Designing a minibinder for glycine cleavage system H protein

How does a small helical protein hold on to a surface where acidic side chains lie among hydrophobic ones and exposed backbone? Charged and polar groups must give up water to meet a partner, while hydrophobic groups need a close fit. That is the problem posed by this site on glycine cleavage system H protein, from the bacterial FCB group. Every structure here, and every verdict on whether binding rises, falls or holds, comes from computation rather than measurement.

The target sequence is: MSNVPEDLRYTDTHEWVKYLGDGEYMMGLTFYAQDQMGEIVMVEFPGLNEYGIGDVMGSLEAVKTAEDFYAPFDCRVARVNEALEDEPALINEDCYGRGWLVVVRTDDPSAFEGLKTAQEYSEFIGE

The starting binder, with 84 residues, is: GPLPPMSPEEFERELKELFRYYRRRFRALVEEQDARIAEDRRRNGGRRTPEARRIYRERLREHRRLRAELRRDLAELLRRYEQQ

Folding the sequences together gives this model.
Amino acid sequence: MSNVPEDLRYTDTHEWVKYLGDGEYMMGLTFYAQDQMGEIVMVEFPGLNEYGIGDVMGSLEAVKTAEDFYAPFDCRVARVNEALEDEPALINEDCYGRGWLVVVRTDDPSAFEGLKTAQEYSEFIGE
Amino acid sequence: GPLPPMSPEEFERELKELFRYYRRRFRALVEEQDARIAEDRRRNGGRRTPEARRIYRERLREHRRLRAELRRDLAELLRRYEQQ
Repeated sequence: MSNVPEDLRYTDTHEWVKYLGDGEYMMGLTFYAQDQMGEIVMVEFPGLNEYGIGDVMGSLEAVKTAEDFYAPFDCRVARVNEALEDEPALINEDCYGRGWLVVVRTDDPSAFEGLKTAQEYSEFIGE
Repeated sequence: GPLPPMSPEEFERELKELFRYYRRRFRALVEEQDARIAEDRRRNGGRRTPEARRIYRERLREHRRLRAELRRDLAELLRRYEQQ
């Protein structure tokens, strides 16, 4: 079955979100989503700006398809994973670890609490 | 005369160059958006404004146009490689 870690929260658009402390959250692409895309060859990152919930932050390009990734809640981008410029396939190889996409900040920690649990996400992707 | 069909090595090289080219263009869009939004925010005491939303939507439209361009170029490259 798909790898869906229990300690993360999830979006309808297949991002995982991990609390890092101090109002910071790490976000990346789920195993399910990267498996569907195949090998990712380019990442388009957001600017270090404010984004509203559901705003397109960037994109993931594979040979056969492309997908946007979205702000999980109202946030500011603190930093992006620059390793993906040279090694975008880290998303496929280690999506929950070294393949992270962005770190964001929010003033509203309850927004994180509203995201899907692992169980809810597993049901969402039909697992 | 005409060159031989594209080798797997040539395909990989052209694929890398294609995405390198588009990565630069996407980055330029983001940098332009960042500068415009930073200017708007500075003028407005840090608040998100209707103008910031317009800049975002304009960039989104440009991004989608650029992705369509990328996908057309990629499709042509694949056609050359797969149909040789």

Each mutant is made from, and compared with, the best design so far, called the reference. All edits are in the binder.

1. Problem: Does L70V, in the second helix, push predicted affinity up or down? Solution: Down, by prediction. Leu70 rests against target Glu61, which the shorter valine only grazes, and binder Arg71 loses its hydrogen bond to the backbone of target Thr65. Leucine's extra reach probably helps seat this part of the helix. The reference keeps Leu70.

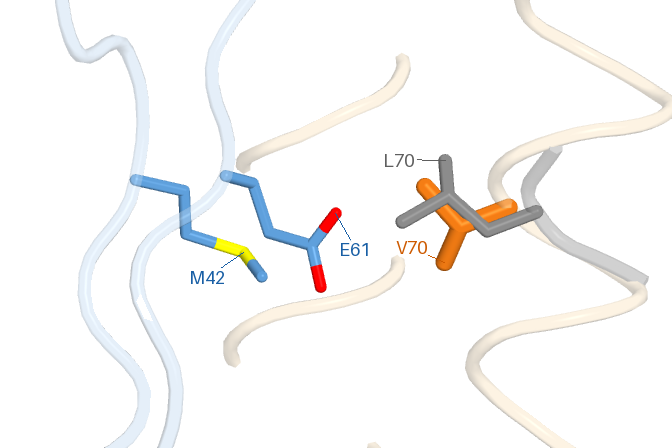
L70V beside target Met42 and Glu61, with the old side chain gray, the new one orange and the target's residues blue. Dashes in these pictures mark polar contacts in a single prediction; only those that persist from model to model count as bonds in the text.

2. Problem: Does L70F reduce predicted binding to the target? Solution: Yes, it is predicted to reduce it sharply. The mutant cannot be placed reliably on the target, so its contacts are unknown. With valine apparently too short, a rigid ring may be too bulky for the space beside target Glu61. Leu70 stays.

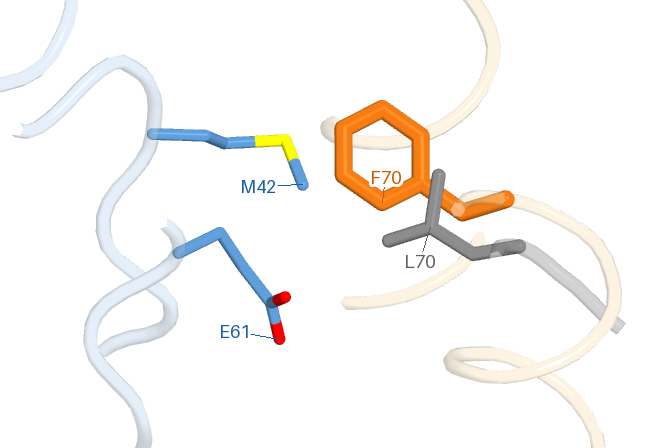
L70F beside target Met42 and Glu61.

3. Problem: Is R64D, in the second helix, expected to affect binding? Solution: It doesn't appear to, in the model. Neither arginine nor aspartate makes a lasting contact with the target, which probably explains why reversing the charge is tolerated. Binder Leu15 gains a contact with target Val63, without evident benefit. The reference is unchanged.

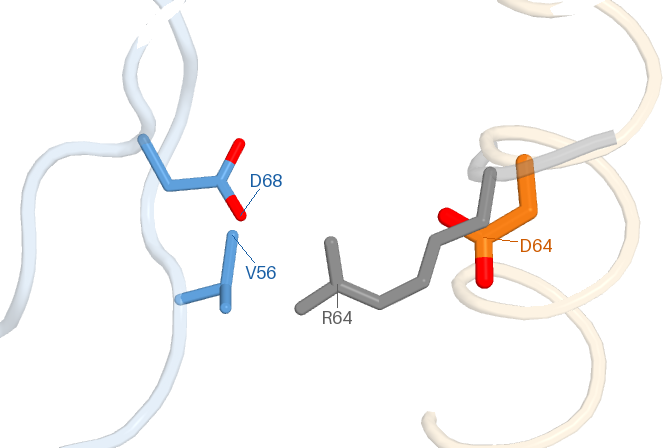
R64D with target Val56 and Asp68.

4. Problem: Which way does R59F, in the second helix, move computed affinity? Solution: The prediction is down. Arg59 forms a salt bridge with target Glu44, whereas phenylalanine hardly reaches that residue. An uncharged ring is likely a poor replacement for a carboxylate's positive partner. Arg59 stays.

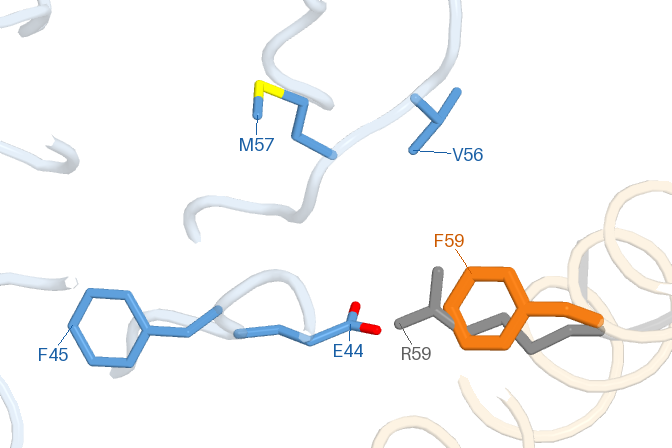
R59F with target Glu44, Phe45, Val56 and Met57.

5. Problem: Does R71A, in the second helix, weaken modelled binding? Solution: Yes, predicted binding falls greatly. Arg71 forms a salt bridge with target Glu61, lies against Thr65, and hydrogen-bonds to the backbone of Ala62, Val63 and Thr65 in the same loop. Alanine's methyl group can supply neither the charge nor the hydrogen bonds, and no dependable complex emerges. Arg71 stays.

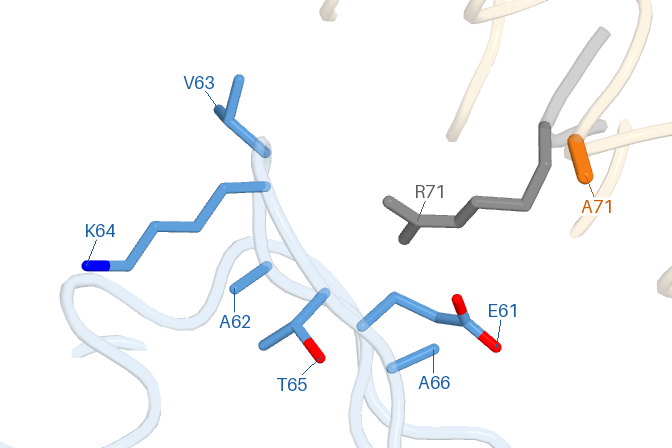
R71A beside the target stretch from Glu61 to Ala66.

6. Problem: Tell me whether Y56F, in the second helix, affects predicted binding. Solution: It seems to: modelled binding weakens. Tyr56 lies against target Asp55 and hydrogen-bonds to the backbone of target Val56. Phenylalanine keeps the Asp55 contact and adds one with target Tyr51, but lacks the hydroxyl for that bond. The added contact apparently cannot repay the loss, and Tyr56 stays.

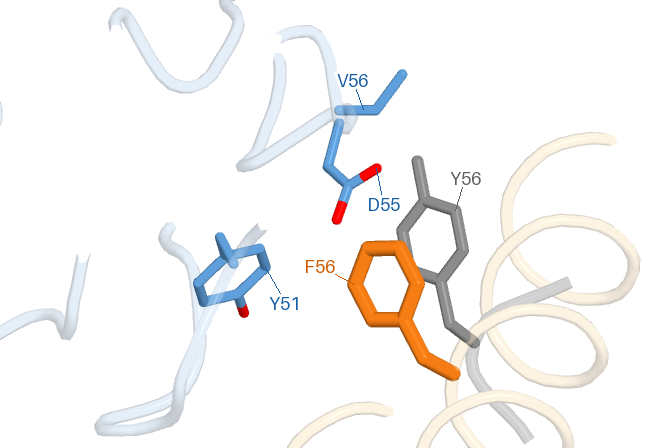
Y56F with target Tyr51, Asp55 and Val56.

7. Problem: I'd welcome your opinion on whether R48A, in the loop between the helices, pushes predicted affinity up or down. Solution: Up, by prediction. Arg48 forms a salt bridge with target Asp55, while alanine has no persistent contact, so the contacts do not explain the gain. Perhaps an exposed bridge from a loop earns less than it costs to hold a long side chain still. R48A enters the reference.

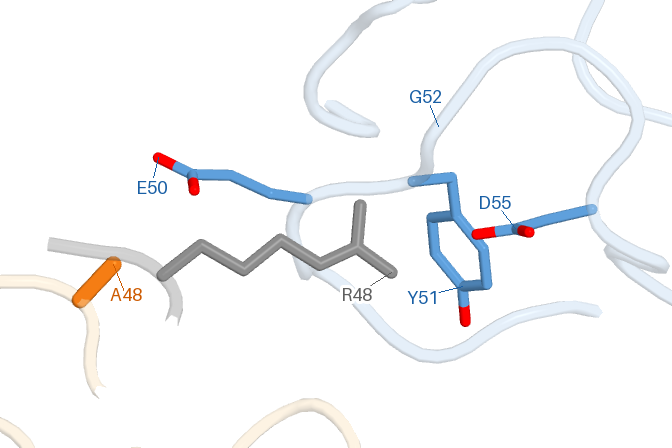
R48A with target Glu50, Tyr51, Gly52 and Asp55.

8. Problem: Does R71K reduce computed binding? Solution: Yes, the predicted drop is large. Lysine keeps the positive charge, yet the mutant's position on the target becomes uncertain. Arginine's broad, flat guanidinium group can engage target Glu61 and the backbone of Ala62, Val63 and Thr65 together, which lysine's compact amine probably cannot. Arg71 stays.

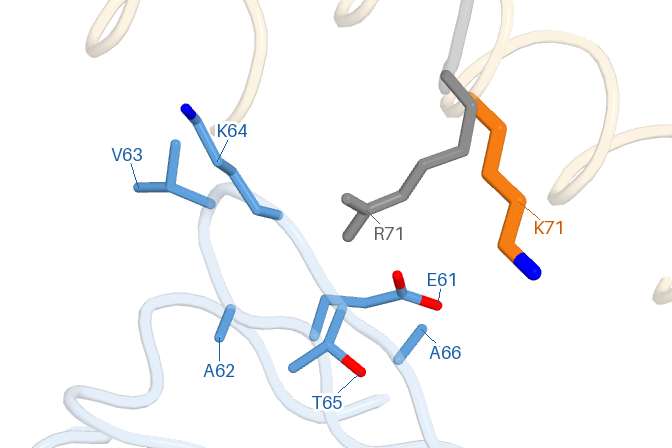
R71K beside the target stretch from Glu61 to Ala66.

9. Problem: Is R23E, in the first helix, expected to change binding? Solution: It seems to: predicted binding weakens greatly. Glutamate touches target Met42 as arginine does, but brings a negative charge close to target Glu85. Binder Arg41 also ends up near a like charge, target Arg76. Repulsion is the likely cause, and the edit is dropped.

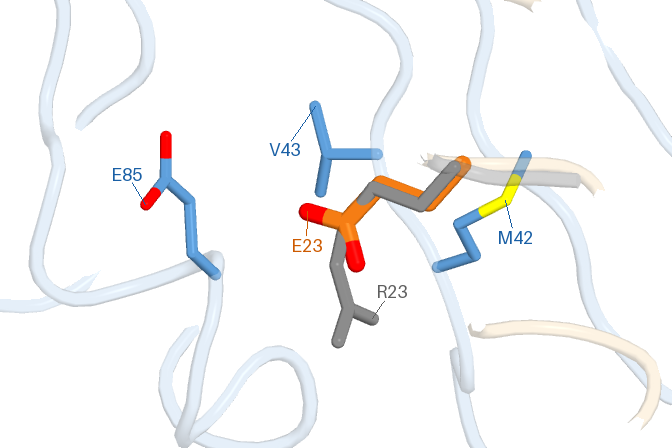
R23E with target Met42, Val43 and Glu85.

10. Problem: Does L78G, late in the second helix, send modelled affinity up or down? Solution: Far down, by prediction. Leu78 covers target Val63, and glycine has no side chain to maintain that hydrophobic contact. Glycine also tends to loosen helices, which may add to the cost. Leu78 stays.

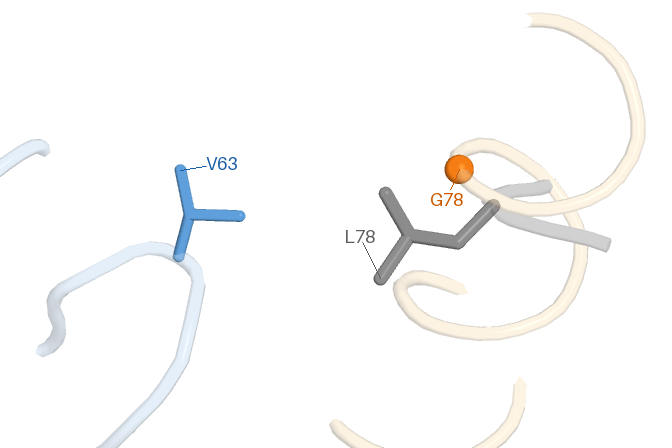
L78G beside target Val63.

11. Problem: Do R27K in the first helix and R71M in the second together reduce predicted binding? Solution: Yes, the computed loss is severe. In the reference, Arg27 pairs with target Glu85, and Arg71 holds target Glu61 and the adjoining backbone. The mutant yields no trustworthy arrangement. Uncharged methionine is a plausible culprit, given the other substitutions at 71, but the two effects cannot be separated. Neither edit is kept.

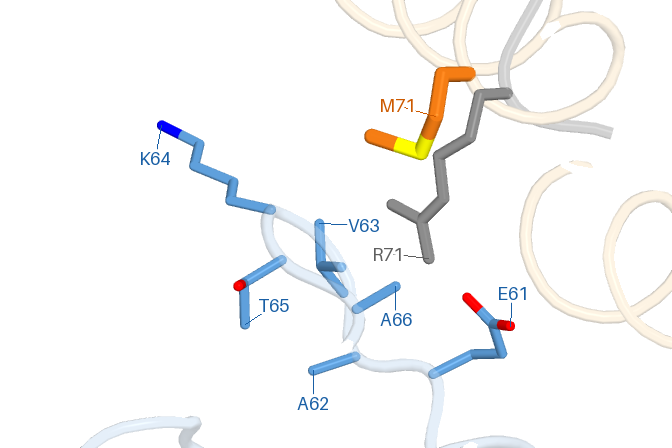
R71M beside the target stretch from Glu61 to Ala66.

12. Problem: Tell me whether L60N, in the second helix, affects modelled binding. Solution: It seems to: predicted binding becomes much weaker. Leu60 sits against target Val56, a hydrophobic contact that polar asparagine does not sustain. Binder Arg53 also loses its salt bridge with target Asp55, and binder Tyr56 lets go of both Asp55 and the Val56 backbone. Leucine seems to hold its neighbours in place, and it stays.

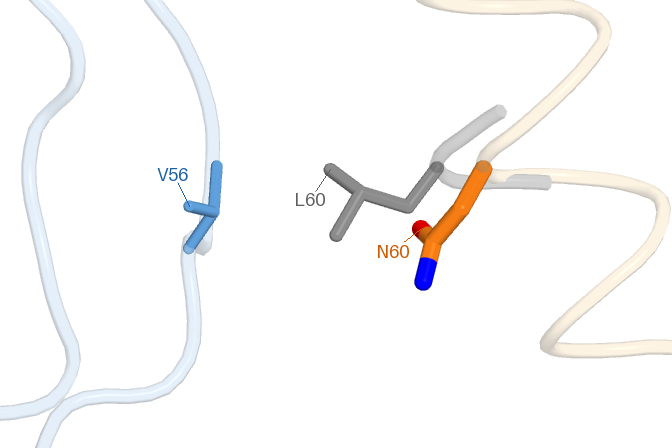
L60N beside target Val56.

13. Problem: Which way does H63R, in the second helix, push predicted affinity? Solution: Up, in the model. His63 hydrogen-bonds to target Glu44, while arginine forms salt bridges with both Glu44 and target Asp68. Its greater length and dependable positive charge likely suit this acidic patch. H63R joins R48A in the reference.

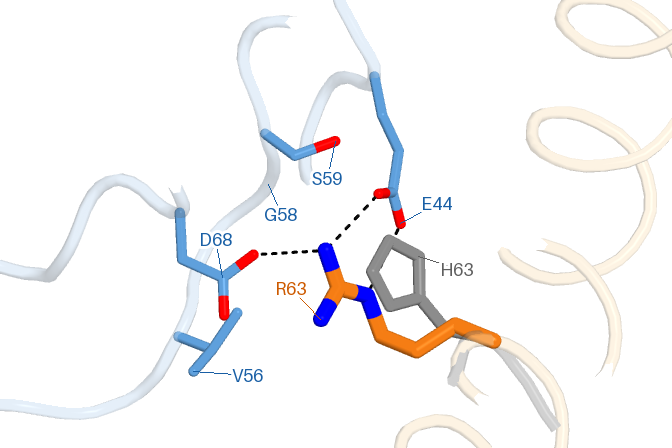
H63R with target Glu44, Val56, Gly58, Ser59 and Asp68.

14. Problem: Do F26G in the first helix and L74Y in the second together reduce computed binding? Solution: Yes, predicted binding drops steeply. In the reference, Phe26 lies across target Met42 and Glu44, and Leu74 meets target Val63. The model cannot settle on a placement for the mutant. Glycine may leave a gap and tyrosine may crowd Val63, but neither edit can be blamed alone. Both are dropped.

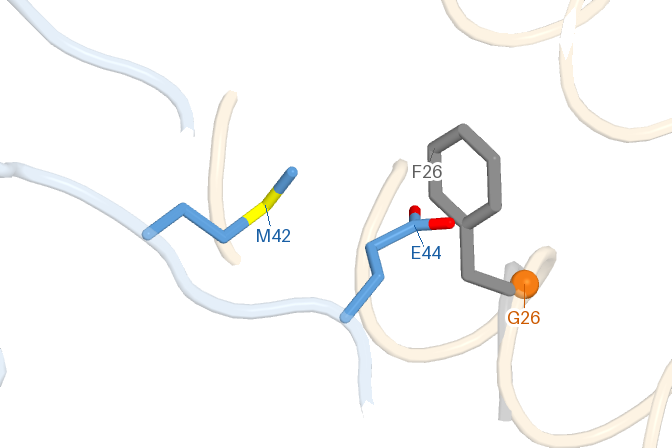
F26G beside target Met42 and Glu44.

15. Problem: Are R23Y and V30K, both in the first helix, expected to affect binding? Solution: They seem to: predicted binding improves. Tyr23 keeps arginine's contacts with target Met42 and Glu85, though not its hydrogen bond to the Glu85 backbone. Val30 touches only target Pro46, whereas the longer lysine also reaches Phe45, Gly47 and Val80. Binder Asp34 and Arg41 now engage target Leu48, and binder Ala48 meets target Glu50. Meanwhile, binder Phe19 leaves target Glu61, and Asp34 loses its hydrogen bond to target Asn49. Broader packing may explain the gain, but the credit belongs to the pair, and both enter the reference.

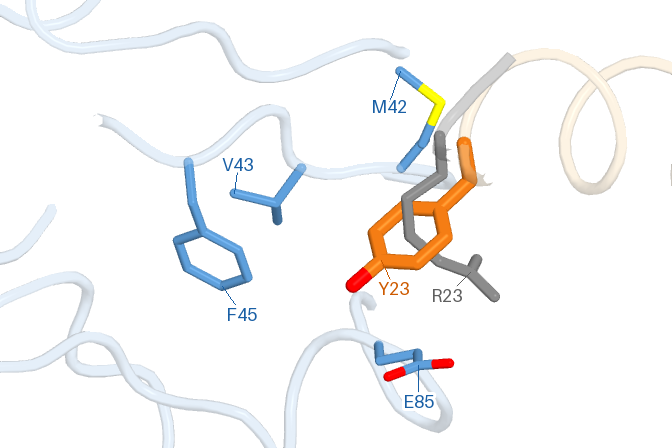
R23Y with target Met42, Val43, Phe45 and Glu85.

16. Problem: Does F26H move modelled affinity up or down? Solution: Neither direction, the prediction suggests. Histidine keeps phenylalanine's contact with target Glu44 but not with Met42. Binder Arg59 loses a hydrogen bond to the backbone of target Met57, and binder Leu60 parts from target Val56. The contacts do not explain why these losses cost so little. The reference keeps Phe26.

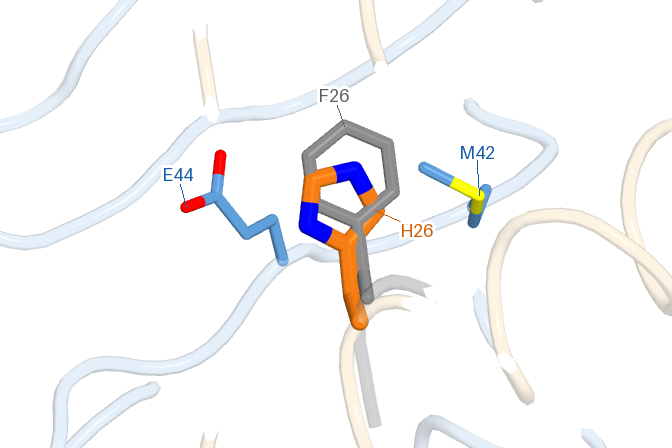
F26H beside target Met42 and Glu44.

17. Problem: Does I37S, in the first helix, reduce predicted binding? Solution: No, modelled binding holds. Ile37 rests on target Asn49, while the small serine only brushes Asn49 and Leu48. Binder Ala52 gains a contact with target Glu50 as binder Arg41 loses its salt bridge there. These changes may roughly cancel. Ile37 stays.

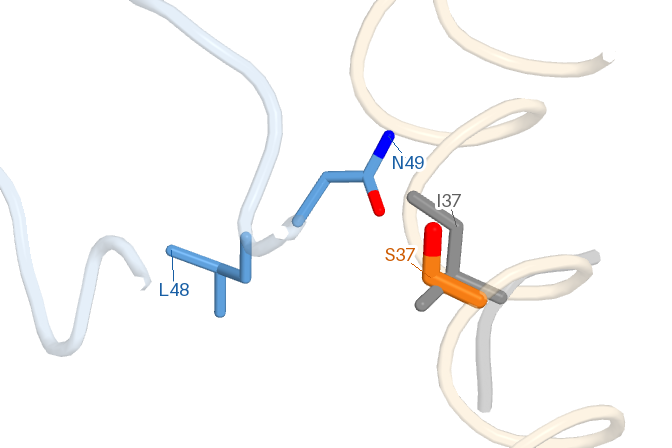
I37S beside target Leu48 and Asn49.

The best design is the reference from mutant 15, carrying R23Y, V30K, R48A and H63R. It is predicted to bind far better than the starting design, and its interface is modelled with confidence.

Its sequence is: GPLPPMSPEEFERELKELFRYYYRRFRALKEEQDARIAEDRRRNGGRATPEARRIYRERLRERRRLRAELRRDLAELLRRYEQQ

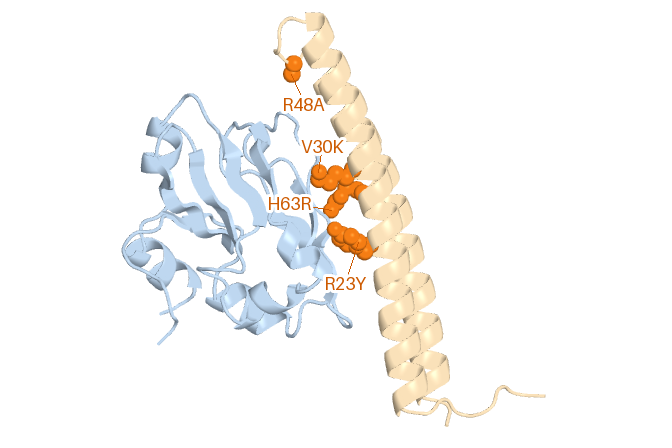
The whole final complex, with the target pale blue, the binder pale orange and the side chains that differ from the start as orange spheres.

What, then, does this target want? The predictions favor arginines along the binder's second helix: at 71 for target Glu61 and the neighbouring loop backbone, at 59 for target Glu44, and at 63 for target Glu44 and Asp68. Among these charges they favor well-fitted leucines, at binder position 60 against target Val56, at 70 beside target Glu61 and at 78 against target Val63. They also favor tyrosine at 56, whose hydroxyl can reach the target backbone. On the first helix, they prefer Tyr23 and Lys30 as a pair, spanning target Met42, Glu85 and the loop around Pro46. Binder positions 26, 37 and 64 tolerate histidine, serine and aspartate respectively, and loop position 48 does better with alanine than with a salt-bridging arginine.

The predictions argue against replacing binder Arg71, even with lysine, and against putting a negative charge at 23 near target Glu85. They also disfavor trading those leucines for side chains that are smaller, bulkier or more polar.